User: The target is adenylate dimethylallyltransferase from Pantoea agglomerans pv. gypsophilae: MRGNVYLLWGATTTGKTAFSVSVAKERGWSVIALDRFQGYHEISTGSGAPTNNELEKTERIYITPQRGLADGIITAKDYNYWLKSRVLSLPEGKSDFIIEGGSVSLLKEMVSDEFWADFLWEIKIFRAPSKDVFIKRAKRRITDMLHPEDGRPSIMDEVSSFFMNHKTIHPLEDIDGYRTIIDYCRCKKIGFDKLKIMTTDQEKIIISGIAEEYYAHALWQEQETPCFPHSWSRRW

The starting binder is a nanobody: QLQLVESGGGLVQAGGSMRLSCAASGTISGYYIGWHRQAPGKQRELVAKIYSGRIYYDDSVKGRFTISRDNTKNTVYLQMNSLKVEDTAVYYCAAWSVGDGEVLYWGQGTQVTVSS

In silico complex, binder last:
Amino acid sequence: MRGNVYLLWGATTTGKTAFSVSVAKERGWSVIALDRFQGYHEISTGSGAPTNNELEKTERIYITPQRGLADGIITAKDYNYWLKSRVLSLPEGKSDFIIEGGSVSLLKEMVSDEFWADFLWEIKIFRAPSKDVFIKRAKRRITDMLHPEDGRPSIMDEVSSFFMNHKTIHPLEDIDGYRTIIDYCRCKKIGFDKLKIMTTDQEKIIISGIAEEYYAHALWQEQETPCFPHSWSRRW
Amino acid sequence: QLQLVESGGGLVQAGGSMRLSCAASGTISGYYIGWHRQAPGKQRELVAKIYSGRIYYDDSVKGRFTISRDNTKNTVYLQMNSLKVEDTAVYYCAAWSVGDGEVLYWGQGTQVTVSS
Repeated sequence: MRGNVYLLWGATTTGKTAFSVSVAKERGWSVIALDRFQGYHEISTGSGAPTNNELEKTERIYITPQRGLADGIITAKDYNYWLKSRVLSLPEGKSDFIIEGGSVSLLKEMVSDEFWADFLWEIKIFRAPSKDVFIKRAKRRITDMLHPEDGRPSIMDEVSSFFMNHKTIHPLEDIDGYRTIIDYCRCKKIGFDKLKIMTTDQEKIIISGIAEEYYAHALWQEQETPCFPHSWSRRW
Repeated sequence: QLQLVESGGGLVQAGGSMRLSCAASGTISGYYIGWHRQAPGKQRELVAKIYSGRIYYDDSVKGRFTISRDNTKNTVYLQMNSLKVEDTAVYYCAAWSVGDGEVLYWGQGTQVTVSS
């Protein structure tokens, strides 16, 4: 066995990030994000990357190439390649880690790769709560993304800055949260350079829209969770 | 696991019309459904996609192609009008979620050949 891997699998708002920090502190392990978006600096807030305070000095690692979001989103194949390369570069006895996230395509790529059969797996699945509980938690998180108290850019700042830097919003159009904001602005004919001037009513519409989008995605992730290989169920 | 089956391809003269169908084995709610095409020696490219109320067309087909869906039949259509020799390709139906960032399911493809 090359090492131990703890997969923490599920949707946003399920508490899996806080659980991953707790396990990382207990075991002295790093957490690798099973998410292709959190590693792009341009969308750190809206992609839901944990803050430094939330990480509590634990290490979180993002598998992203040294390119910006405008140069393309990392593919599942490339993610798996770079993840394997990182694992193979570790000293012997240092191949223990947590992998935490909800990207279905990234997980499916790993499931299909025999390389990962050489590990001892633990798996915890975080299921979405009732819709009402999920939406309440999502709205709180999205409100923080719109009005962060720690000085990081808001999700609106991220959209505006991306547009001003690249003269396009196209790379953001298909990313959860950003899609809802972009569609709203197009519908209301609001320029991406003027996102800082939103009324309370407009924010409520956006927050609700993103929360519904997150819930629909959470249900979809549960439906699309792959069958894990038999080799991943092995125990000591 | 969603299965996608394309139909409706074949040979057509330039200026003609053709309709492709993509039948899904289950509900298509929660997915982008789209059409990609791959011409000989070329990379696969997105032609059109549909999700909820949102439709996208590549500039090369805008105004000539129309994508639509029938949720009661779990089927997506691509109506192709004013066909050009450059539209010759294998057309693939695809399904993915916006939040995932990559196509999860591909059909086997259907050949469209436009003769001059």

Where does it sit?

Model: Its CDR3 loop lies against target R36, V104, S105 and W220. CDR1 reaches target D174, W220 and E224, while CDR2 faces the acidic E173, D174 and D183, beside R179. Numbering is sequential along each chain, not an antibody scheme. All structures and outcomes here are computed predictions, with no experiment behind them.

User: The first trial is G30N/E102D. Binder G30 grazes target W220, while E102 forms a salt bridge with target R36 and touches T75 and A76. What happens?

Model: Predicted affinity falls sharply, and the starting design remains the parent, the design that receives the next mutations. No reliable pose emerges, so contacts cannot show which mutation is responsible.

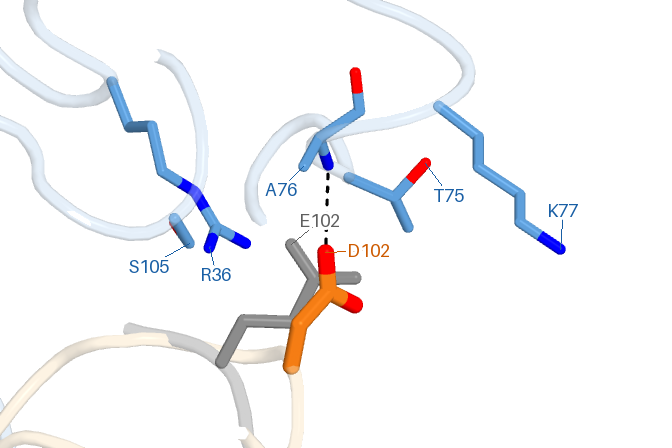
E102D near target R36, T75 and A76, with the old side chain gray, the new one orange and target residues blue. Here and below, any dashes link polar atoms that lie close in one sampled model; the text follows the consensus of the predictions, so the two can differ.

User: What about G99F? This CDR3 glycine only brushes target F37, D174, D176 and H217.

Model: It is predicted to stabilize the complex and joins the parent. The ring rests against target A216, H217 and W220, probably burying surface that glycine leaves uncovered.

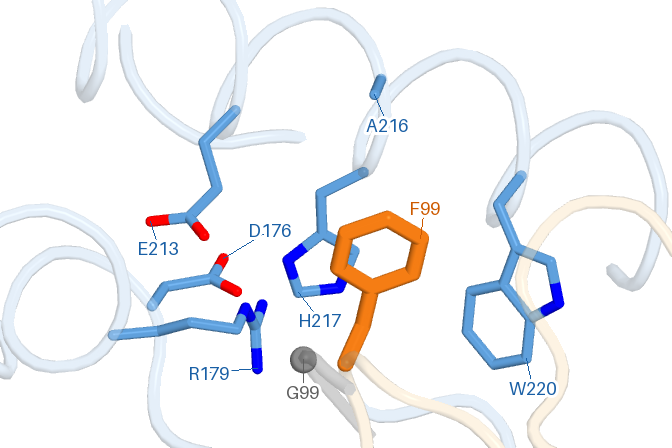
G99F beside target A216, H217 and W220.

User: Next is S97A/V98I/F99G/G101L. Besides F99's contacts, S97 touches target W220, V98's backbone hydrogen-bonds to R179, and G101 skims R36.

Model: The set is predicted to be strongly deleterious and is dropped. A97 still touches W220, I98's backbone bonds to target H217, and L101 meets F37 and D174. Losing the ring at 99 plausibly contributes, though no mutation is isolated.

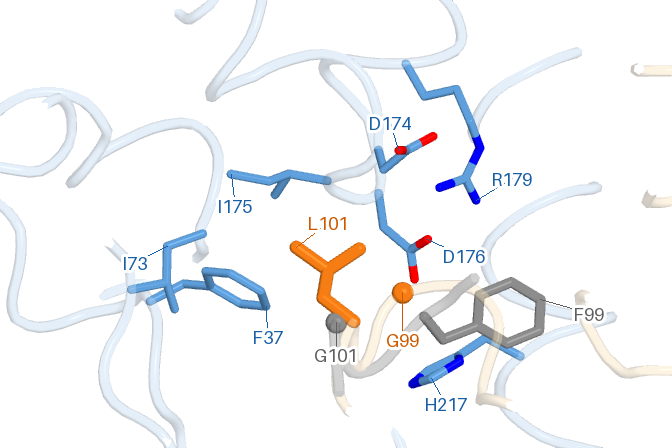
F99G and G101L among target F37, D174 and H217.

User: And S97L/E102N? S97 lies against target W220, and E102 pairs with R36 while touching T75 and A76.

Model: This is predicted to destabilize the complex greatly, so the parent stays. The binder has no dependable placement, leaving added bulk and lost charge both possible causes.

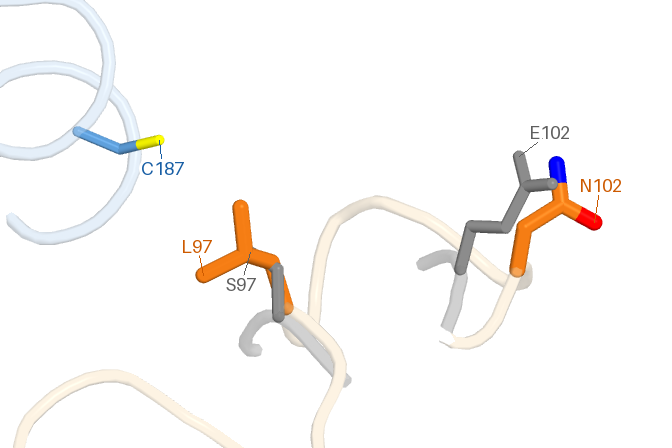
S97L/E102N with target C187, the old binder laid onto the new pose.

User: What does E102N do alone, replacing that partner of target R36?

Model: Predicted affinity drops steeply, and E102 stays. Asparagine hydrogen-bonds to target S105 but gives up R36, T75 and A76. A neutral amide cannot form a salt bridge, which suggests that the charge matters here.

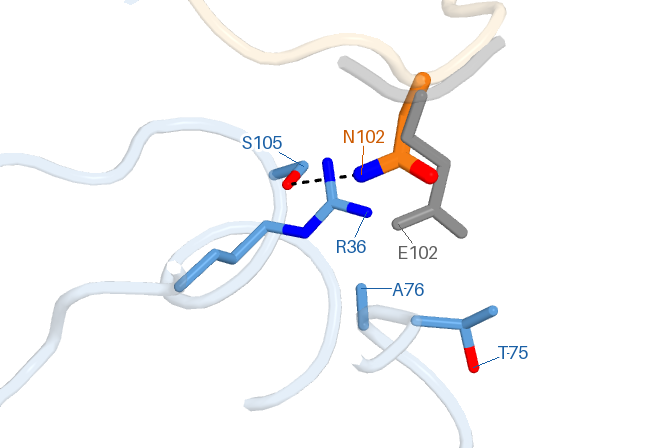
E102N with target R36, T75, A76 and S105.

User: How about V98I alone, where valine's backbone bonds to target R179?

Model: It is predicted to be deleterious and is not kept. The backbone bond survives, but binder T27 loses packing against target Q223, as does Y31 against W220 and E224. The larger side chain may shift how CDR1 sits in this parent.

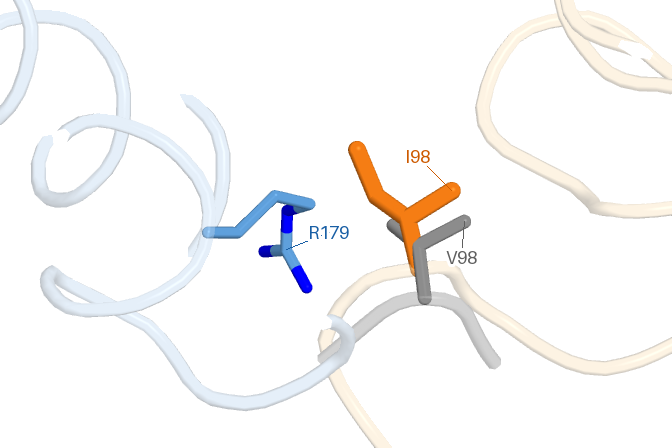
V98I beside target R179.

User: Then comes Y56K/W96Q/V98I/E102D. Y56 and W96 have no lasting target contacts, V98 bonds to R179, and E102 pairs with R36.

Model: Predicted affinity rises slightly, and all four mutations enter the parent. K56 in CDR2 forms salt bridges with target E173 and D174, while binder K49 loses its bridge to D174. Q96 makes no steady contact, I98 keeps the backbone bond, and D102 still pairs with R36. Lysine suits that acidic patch, but the gain belongs to the whole set.

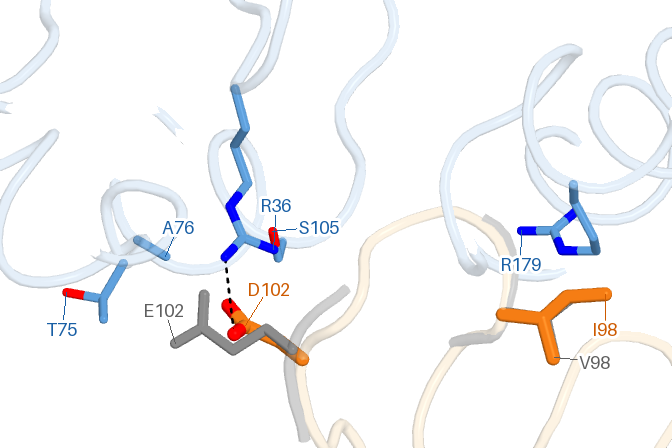
E102D and V98I with target R36, S105 and R179.

User: What of F99V/D100Y? F99 covers target A216, H217 and W220. D100 hydrogen-bonds to R36, S103, V104 and S105, and touches W220.

Model: The pair is predicted to be highly deleterious and is discarded. There is no trustworthy pose to interpret, although shrinking the ring and replacing a small polar anchor could each be costly.

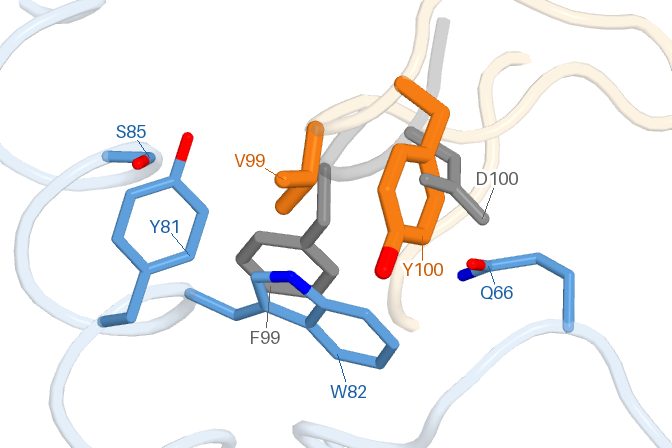
F99V/D100Y with target Q66, Y81, W82 and S85, the old binder laid onto the new pose.

User: And D100N, within that same network around target S103, V104 and S105?

Model: Predicted affinity falls a long way, so D100 stays. Asparagine keeps the backbone bond to R36 and a bond to S105, but loses S103 and the backbones of V104 and S105. Backbone NH groups donate hydrogen bonds, so a carboxylate, accepting through both oxygens, probably fits better than an amide of similar size.

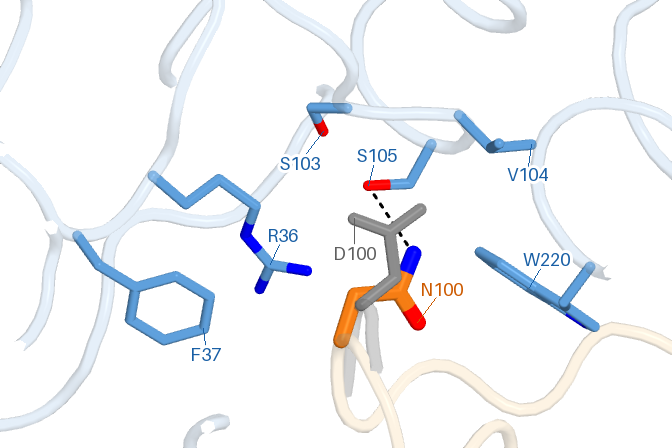
D100N beside target R36, S103, V104 and S105.

User: What follows from S97A/I98V? S97 touches target W220, and I98's backbone bonds to R179.

Model: It is predicted to destabilize the complex, and the parent is unchanged. Both contacts persist, so they do not explain the result. Elsewhere, binder Y31 loses its hydrogen bond to target W220, and D102 its salt bridge to R36.

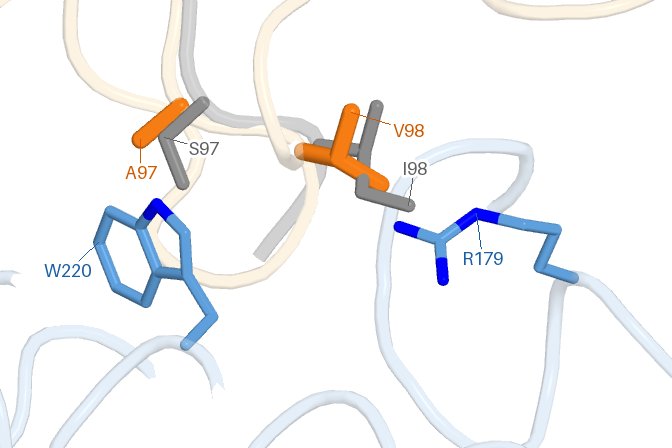
S97A/I98V with target R179 and W220.

User: Consider Y31I/Y32N/D100I/Y105L. Y31 hydrogen-bonds to target W220 and E224, Y32 to D174, D100 to the S103–S105 stretch, and Y105 to K108 and E224.

Model: A large fall in affinity is predicted, and none is kept. The binder finds no convincing position. Removing so many hydrogen-bonding groups is a likely cause, but their shares cannot be separated.

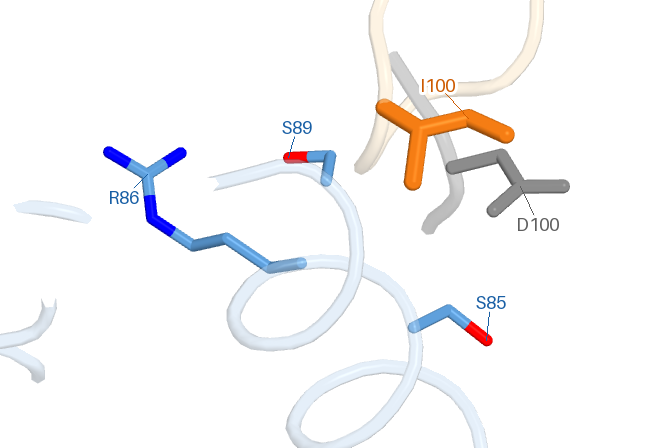
D100I with target S85, R86 and S89, the old binder laid onto the new pose.

User: What about Y32H? This tyrosine both bonds to target D174 and leans against it.

Model: Predicted affinity falls, so Y32 remains. Histidine keeps the hydrogen bond without the packing, and binder R54 trades its salt bridge to target D183 for one to E173. The larger ring may fill this spot better.

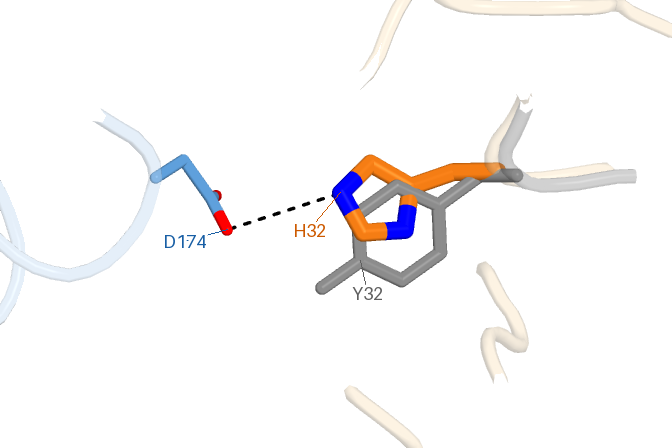
Y32H beside target D174.

User: And F99H, changing the ring that lies on target A216, H217 and W220?

Model: It is predicted to be neutral, and the parent keeps F99. Histidine covers the same residues and adds a hydrogen bond to target D176 for no net gain. A flat ring seems to be the useful feature.

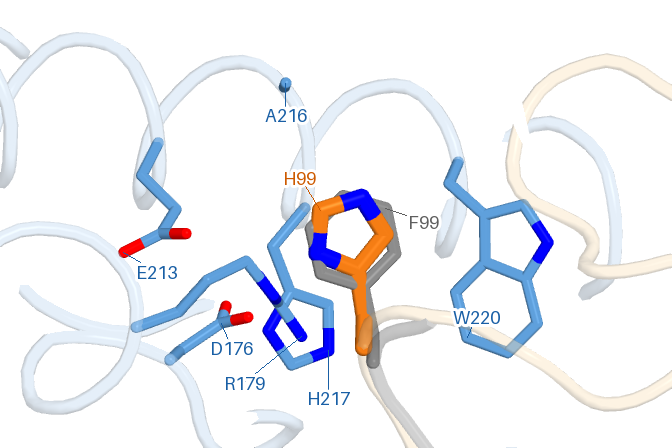
F99H among target D176, A216, H217 and W220.

User: How does R54N fare? This CDR2 arginine bridges to target D174 and D183, but also lies against the positively charged R179.

Model: It is predicted to destabilize the complex severely and is rejected. Asparagine only grazes D183. Arginine's reach and salt bridges apparently outweigh any repulsion from R179.

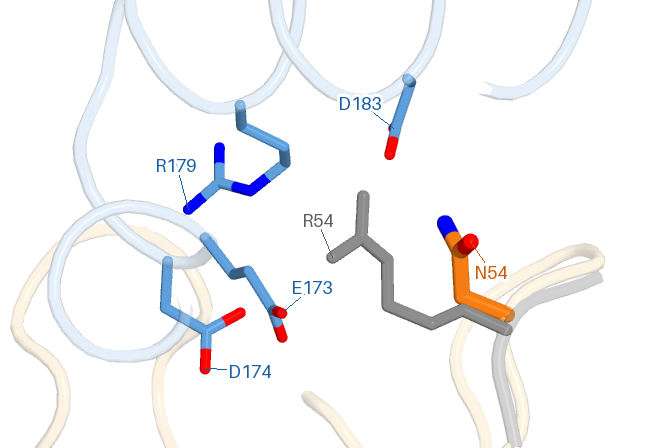
R54N with target E173, D174, R179 and D183.

User: What about Y32E/R54N, where both original residues contact target D174?

Model: Predicted affinity is far lower, so the parent stands. No pose is reliable. R54N is already costly alone, and glutamate near D174 might add repulsion, though this trial cannot establish that.

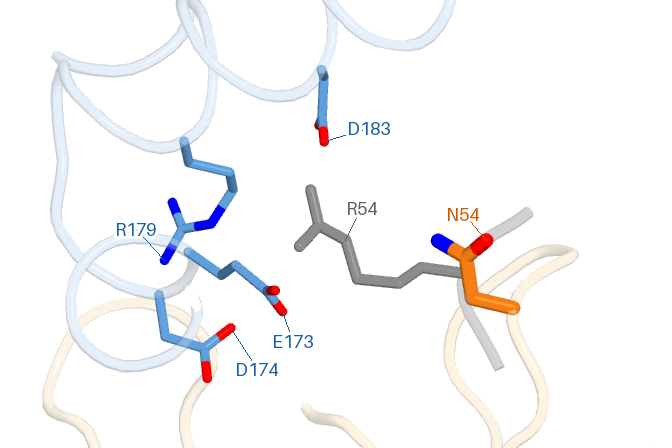
R54N, from Y32E/R54N, near target D174 and D183.

User: Next is Y32E/K56N/I98V/G101L. Y32 contacts target D174, K56 bridges to E173 and D174, I98 bonds to R179, and G101 brushes R36.

Model: The combination is predicted to be very deleterious and is set aside. Without a credible pose, contacts give no explanation. Removing a positive charge and adding a negative one would be expected to suit the acidic patch poorly.

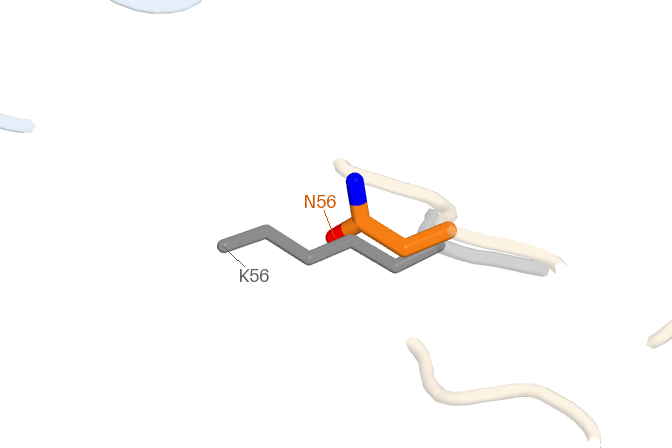
K56N, with the old binder laid onto the new pose and no target residue close enough to draw.

User: And I98D? Isoleucine's contact with target R179 runs through its backbone.

Model: Predicted affinity plunges, and I98 stays. No clear pose reveals why. Aspartate might be repelled by target D174 or alter the loop's shape, so a nearby arginine is no guarantee that an acid will fit.

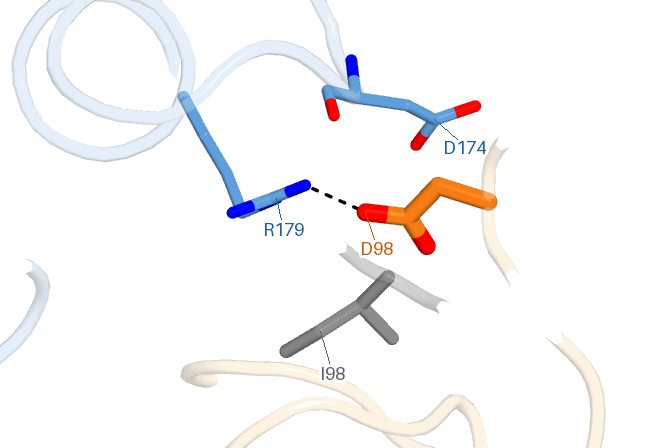
I98D with target D174 and R179.

User: What does G30N/S52G do? G30 skims target W220, and S52 has no persistent target contact.

Model: It is predicted to be beneficial, and this design becomes the parent. N30 settles against W220 while G52 makes no steady contact. Some contacts elsewhere disappear, including binder D102's salt bridge to R36. Added packing or a more flexible CDR2 could explain the gain, but neither mutation is tested alone.

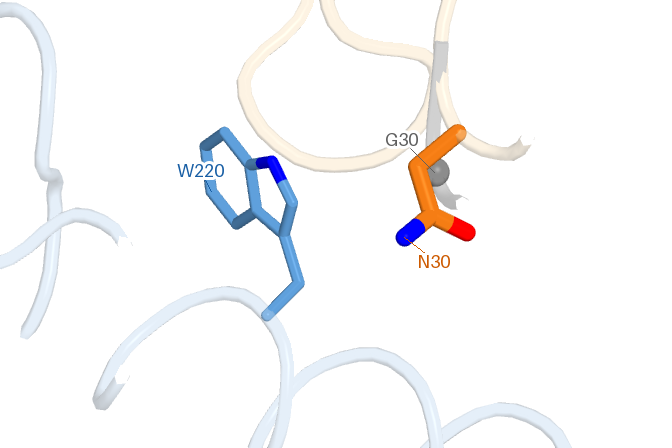
G30N beside target W220.

User: Which design comes out best overall?

Model: The one carrying G30N/S52G/Y56K/W96Q/V98I/G99F/E102D: QLQLVESGGGLVQAGGSMRLSCAASGTISNYYIGWHRQAPGKQRELVAKIYGGRIKYDDSVKGRFTISRDNTKNTVYLQMNSLKVEDTAVYYCAAQSIFDGDVLYWGQGTQVTVSS

Its predicted affinity is far above the starting design's, although confidence in the modelled interface is only moderate.

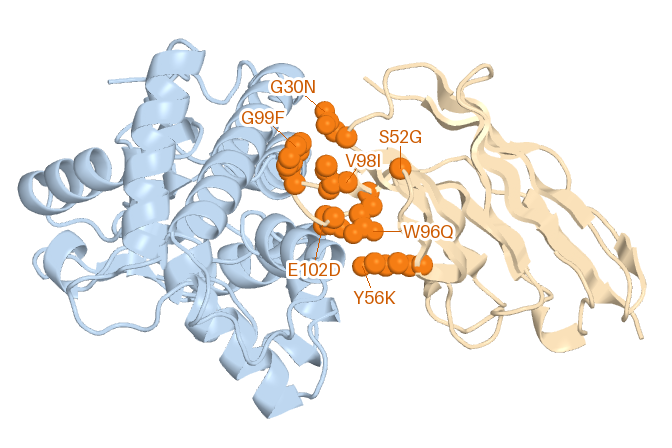
The whole final complex, with the target pale blue, the binder pale orange and side chains that differ from the start as orange spheres.

User: What does this target want from a binder?

Model: The predictions favor a flat ring at binder position 99, phenylalanine or histidine, against target A216, H217 and W220. They favor aspartate at 100 for the hydrogen bonds around target S103 and S105. They also favor an acid at 102 near target R36, even though that salt bridge is absent from the final model.

Facing the target's acidic E173, D174 and D183, they favor arginine at 54 and tyrosine at 32. Lysine at 56 fits there too, though it is only tested alongside other mutations. Binder N30, Y31 and Y105 add contacts around target W220, E224 and K108, with the same caveat.

The predictions argue against glycine at 99, asparagine at 54, 100 or 102, and aspartate at 98. Subtler choices may depend on their surroundings, since V98I is predicted to be deleterious alone yet belongs to a slightly beneficial set.